User: A patch of helix and loop on this DUF7344 domain-containing protein mixes exposed hydrophobic side chains with several acidic ones and a lysine. How can a nanobody cover the greasy parts while accommodating the charges?

Target: MNNQYGSIEDLEQATLDESIDDVLRLLAQPYVRTTIRTLYSRPDTTVEQIAVVTAGSVAVTDDHITTKEEFDEIQLHLYHATLPRLERYGWIDFDYEADTVTETGIPDPIYAFLGVDMDE

Starting nanobody: QVQLQESGGGLVQAGDSLRLSCAASGRNLSNWVMGWFRQAPGKEREFVAASLLINLVADSVKGRFTISRNNAKNTVYLQMNSLKPEDTAVYYCVADEDLGLSLVDDPDYYDYWGQGTQVTVSS

Reply: The structures and binding changes that follow are all computed, not measured. Numbering runs sequentially along each chain, with no antibody scheme. Each mutant is built on and compared with the reference, the best design so far.

User: What does L53D do? Binder Leu53, in CDR2, rests against target Val52.

Reply: Predicted affinity is lower, and no reliable pose emerges. Losing a hydrophobic contact may be costly in this particular background.

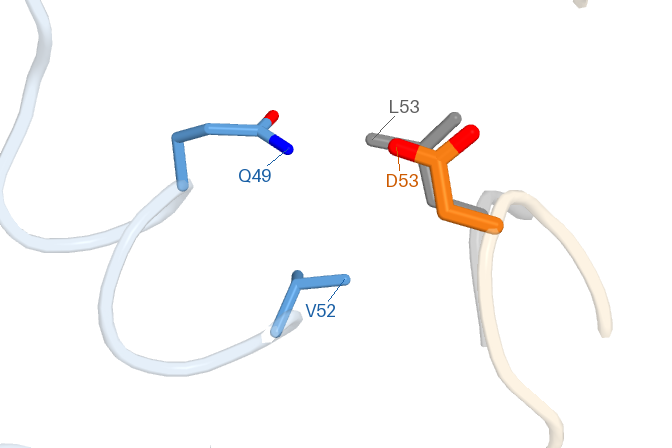
L53D is shown near target Gln49 and Val52, with the old side chain gray, the new one orange and target residues blue. Dashes in these pictures mark polar contacts in a single prediction; the text follows the consensus of the predictions, so the two can differ.

User: And L101F? In CDR3, Leu101 lies against target Glu48 and Phe71, with a backbone hydrogen bond to Glu48.

Reply: This is expected to be a weaker binder. Its placement is uncertain, but a rigid ring may fit poorly between those residues.

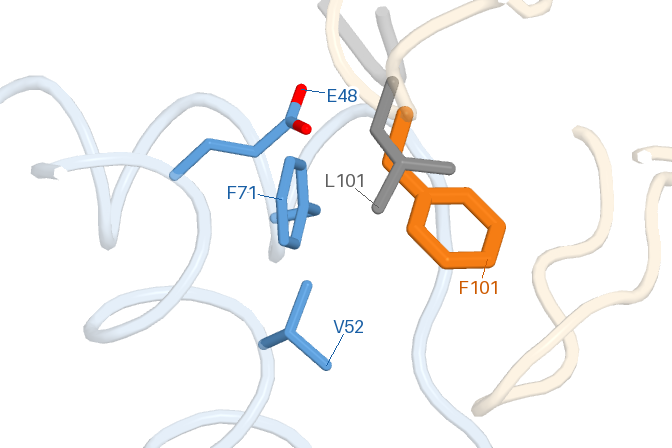
L101F is shown with target Glu48, Val52 and Phe71.

User: What about V104R, where CDR3 Val104 contacts target Lys68?

Reply: Predicted affinity is far lower, with no dependable pose. Arginine probably spoils a compact nonpolar contact, and it brings positive charge toward the lysine.

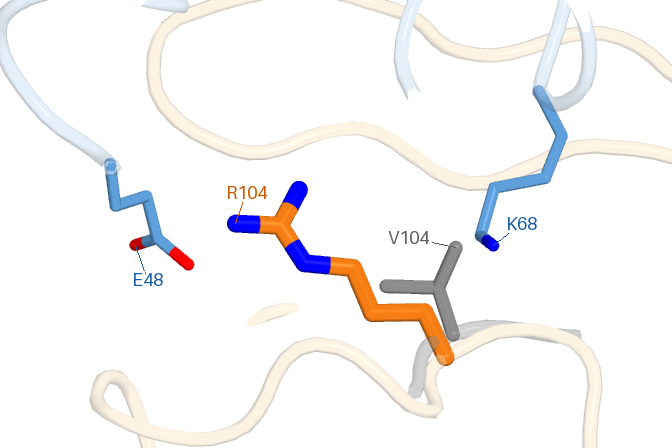
V104R is overlaid on the reference pose beside target Glu48 and Lys68.

User: CDR2 Leu52 makes no consistent target contact. How does L52R fare?

Reply: It is expected to be a stronger binder and becomes the reference. Arg52 forms a salt bridge with target Glu48, the likely source of the gain. Elsewhere, binder Asp105 now sits near the similarly charged target Asp72.

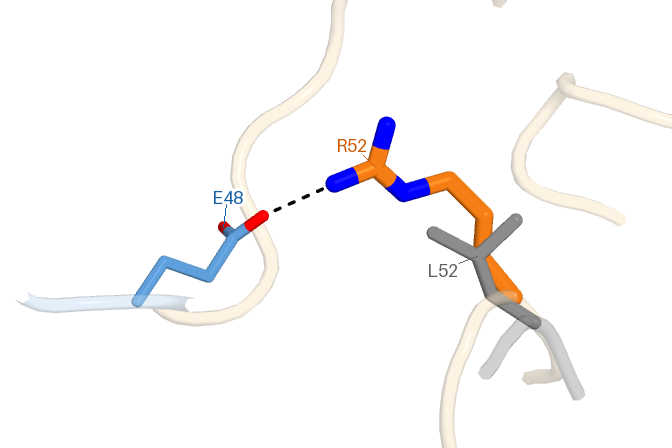
L52R is shown with target Glu48.

User: And N55S? Asn55 in CDR2 only grazes target Thr66.

Reply: Predicted affinity is about the same, so the reference stays. Ser55 brushes target Ile65 and Thr66, suggesting that neither small polar residue contributes much.

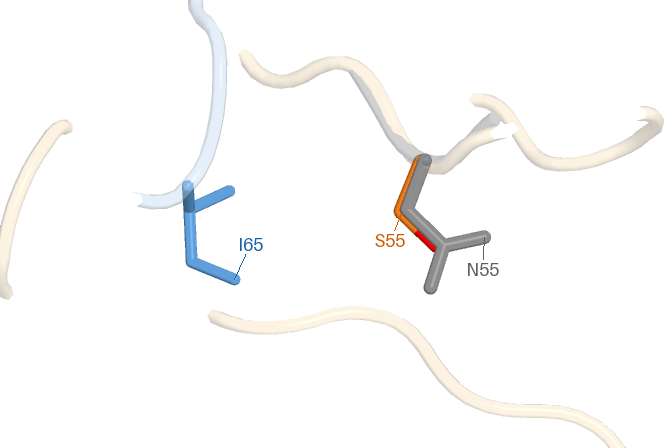
N55S is shown beside target Ile65.

User: What about L29F/R52L? CDR1 Leu29 has no persistent target contact, while Arg52 pairs with target Glu48.

Reply: This mutant is expected to be a weaker binder. Neither Phe29 nor Leu52 engages the target steadily. The lost salt bridge is the likely cause, given the L52R result, though Phe29 is not tested alone.

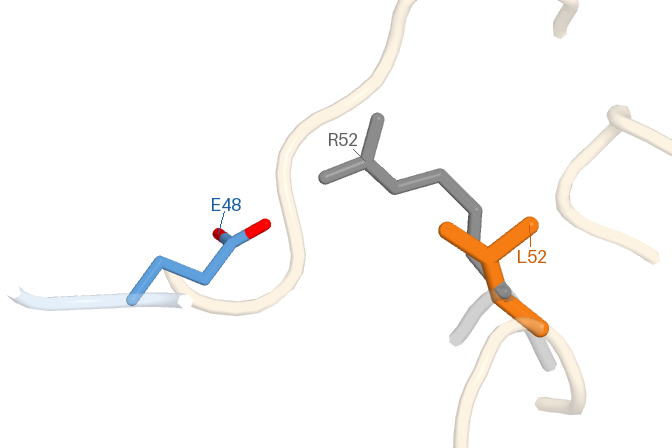
R52L is shown with target Glu48.

User: How about I54M/L101V? CDR2 Ile54 touches target Val52 and Phe71, and binder Leu101 meets target Glu48 and Phe71.

Reply: Predicted affinity drops sharply, and the binding geometry is unresolved. Both changes may disturb the fit around Phe71, but their effects cannot be separated.

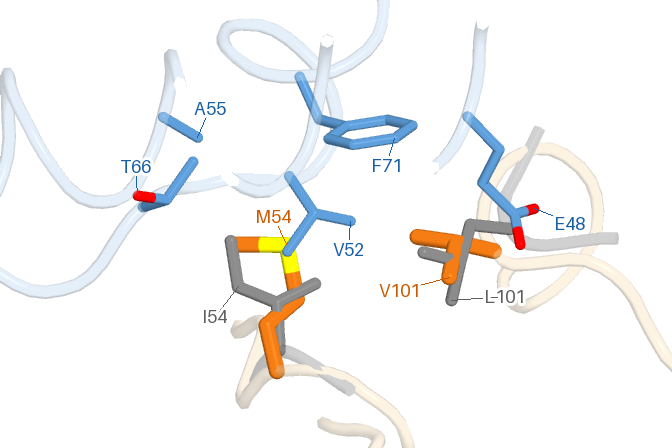
I54M/L101V is shown with target Glu48, Val52, Ala55, Thr66 and Phe71.

User: And G100R/D105Y in CDR3? Gly100 skims target Glu48. Asp105 lies against target Lys68 and forms a salt bridge with it, close to target Asp72.

Reply: The pair is expected to make a much weaker binder, with no trustworthy pose. Removing the salt bridge, adding bulk or losing glycine's flexibility could each contribute.

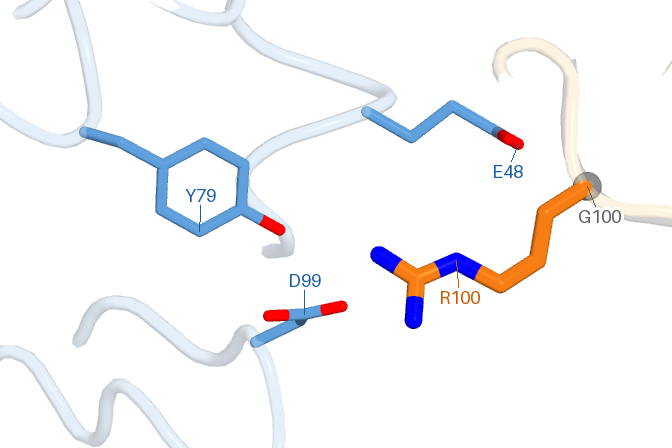
G100R is overlaid on the reference pose with target Glu48, Tyr79 and Asp99.

User: What does L101M do to that leucine's contacts with target Glu48 and Phe71?

Reply: Predicted affinity is essentially unchanged, and the reference keeps leucine. Met101 preserves both contacts and the backbone hydrogen bond. Its flexible chain presumably adapts where phenylalanine's ring cannot.

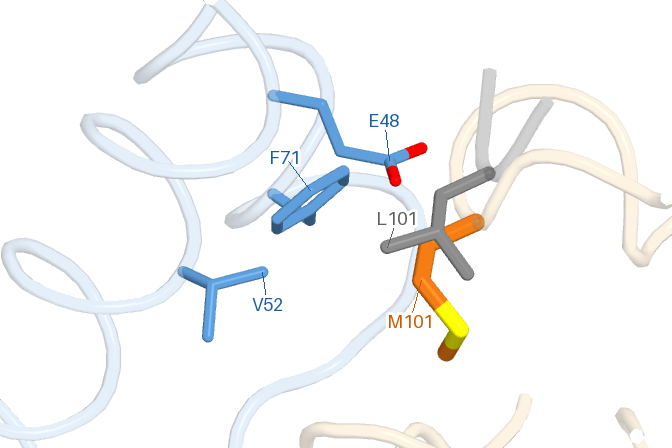
L101M is shown with target Glu48, Val52 and Phe71.

User: And I54W, replacing the isoleucine against target Val52 and Phe71?

Reply: Predicted affinity is much lower. No pose is well supported, but tryptophan is plausibly too large for this space, however hydrophobic it is.

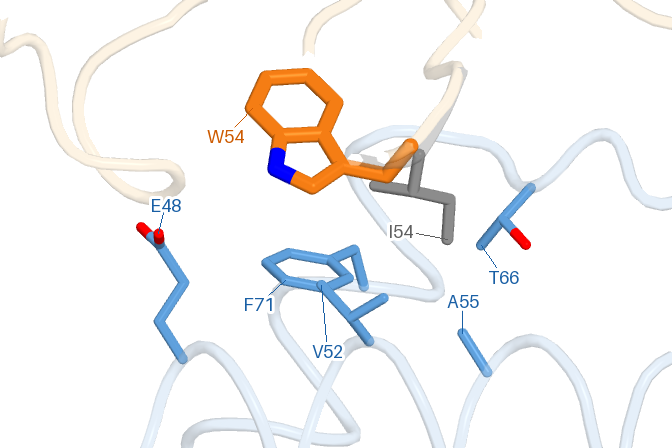
I54W is overlaid on the reference pose among target Glu48, Val52, Ala55, Thr66 and Phe71.

User: What about L56Y/L101W? CDR2 Leu56 contacts target Thr66 and Phe71, while binder Leu101 contacts target Glu48 and Phe71.

Reply: This is expected to be a far weaker binder, and its contacts are uncertain. The larger rings may crowd Phe71. That agrees with L101F, although neither change here can be singled out.

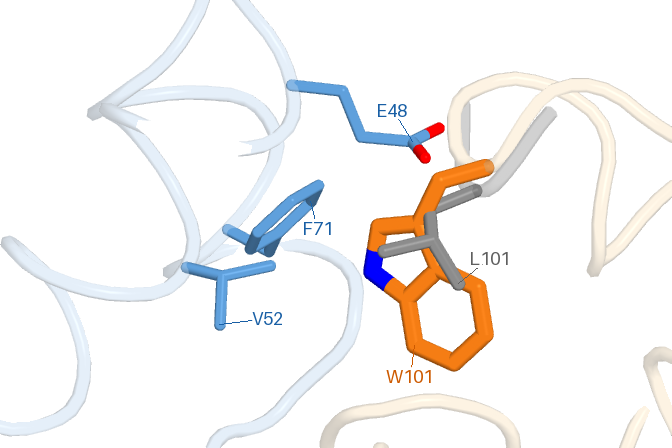
L101W is overlaid on the reference pose with target Glu48, Val52 and Phe71.

User: How does D105E fare? Binder Asp105 has that salt bridge to target Lys68, near target Asp72.

Reply: Predicted affinity is far lower, with no reliable pose. The charge is conserved, so reach probably matters: an extra methylene could misalign the carboxylate with Lys68 or push it toward Asp72.

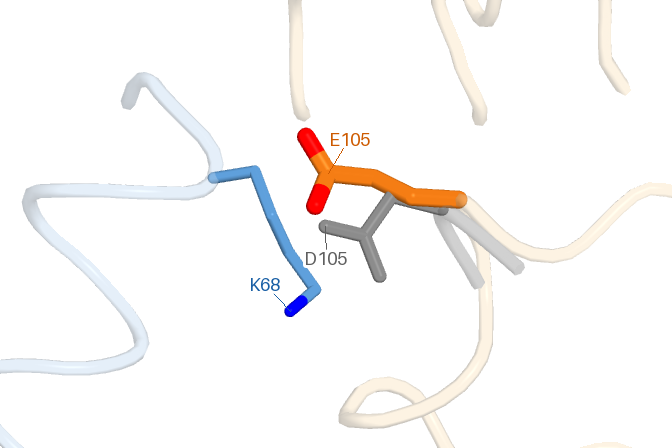
D105E is shown with target Lys68.

User: And D59S/G100S? CDR2 Asp59 hydrogen-bonds to target Thr67 and touches both it and the negatively charged target Glu69. Binder Gly100 just reaches target Glu48.

Reply: Predicted affinity is higher, and both changes enter the reference. Ser59 hydrogen-bonds to Glu69, while Ser100 still only grazes Glu48. Trading charge repulsion for a hydrogen bond is a plausible explanation, but neither change is tested alone.

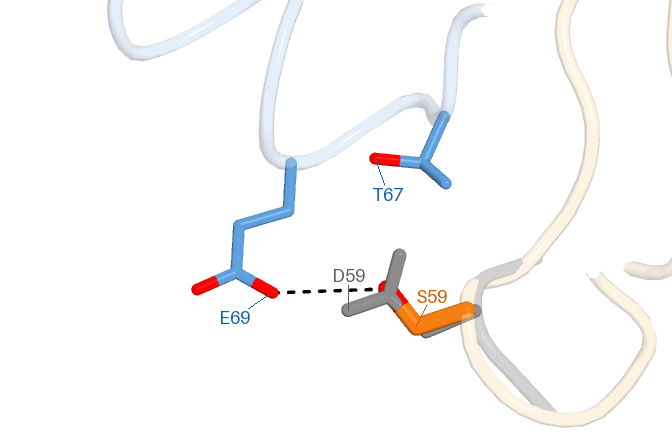
D59S is shown with target Thr67 and Glu69.

User: What about V104D, at the valine resting on target Lys68?

Reply: It is expected to be a much weaker binder, and its placement is unclear. Since both charges fare badly here, valine probably serves by meeting the hydrocarbon stem of the lysine.

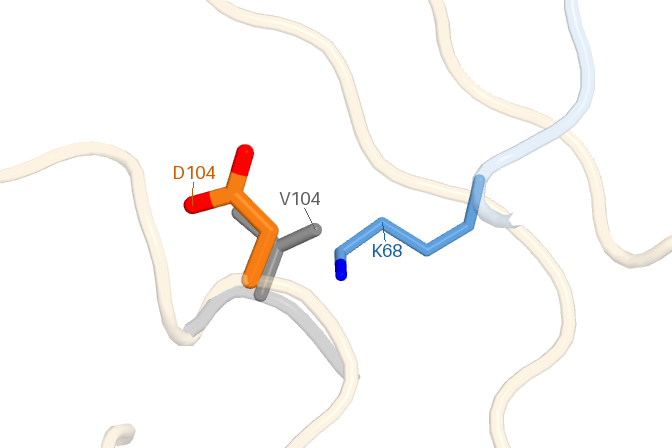
V104D is overlaid on the reference pose beside target Lys68.

User: And L53F/N55S? Binder Leu53 contacts target Val52, and binder Asn55 brushes target Thr66.

Reply: Predicted affinity holds roughly level, so neither change is kept. Phe53 makes only glancing contact with Val52, as does Ser55 with Thr66. These positions seem more forgiving than position 54.

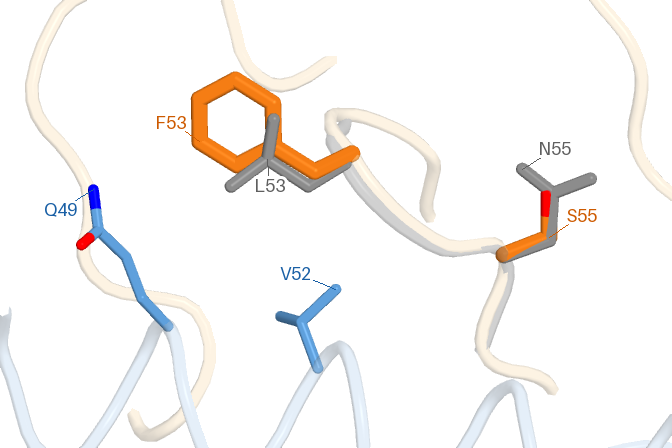
L53F/N55S is shown with target Gln49 and Val52.

User: What about L53D/N55L, starting from those same contacts with target Val52 and Thr66?

Reply: This is expected to be a stronger binder and becomes the reference. Asp53 lies against Val52, Leu55 settles onto target Ile65, and binder Ile54 regains a contact with target Phe71. L53D alone lowers predicted affinity in the starting design, so the new hydrophobic contact may offset its cost. However, the background also differs, and N55L is never isolated.

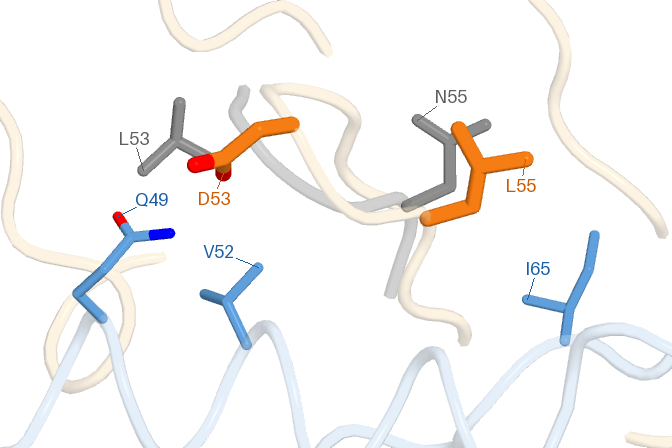
L53D/N55L is shown with target Gln49, Val52 and Ile65.

User: Which design is best overall?

Reply: The one carrying L52R/L53D/N55L/D59S/G100S. Its predicted affinity is far higher than the starting nanobody's, and its interface is modelled with moderate confidence.

Final nanobody: QVQLQESGGGLVQAGDSLRLSCAASGRNLSNWVMGWFRQAPGKEREFVAASRDILLVASSVKGRFTISRNNAKNTVYLQMNSLKPEDTAVYYCVADEDLSLSLVDDPDYYDYWGQGTQVTVSS

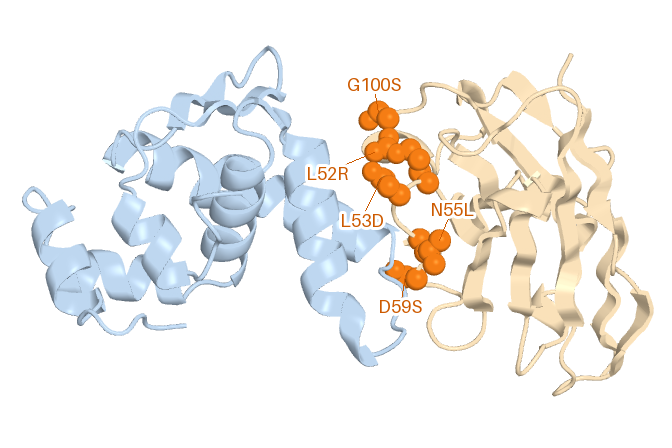
The final complex is shown with the target pale blue, the binder pale orange and side chains that differ from the start as orange spheres.

User: So what does this target want from a binder?

Reply: The predictions favor medium-sized aliphatic side chains around target Phe71: binder Ile54, Leu56 and leucine or methionine at 101. Alongside them, binder Val57 makes backbone hydrogen bonds with target Thr66 and Lys68, and binder Leu55 covers target Ile65. Position 53 appears to depend on its context.

Around that core, they favor matched polar partners: binder Arg52 for target Glu48, framework Lys62 for target Glu70, and possibly a neutral hydrogen-bond donor at 59 for target Glu69. Target Lys68 is best met by nonpolar Val104 and short, acidic Asp105. They argue against aromatic bulk at binder positions 54 and 101, either charge at 104, and a longer acid at 105.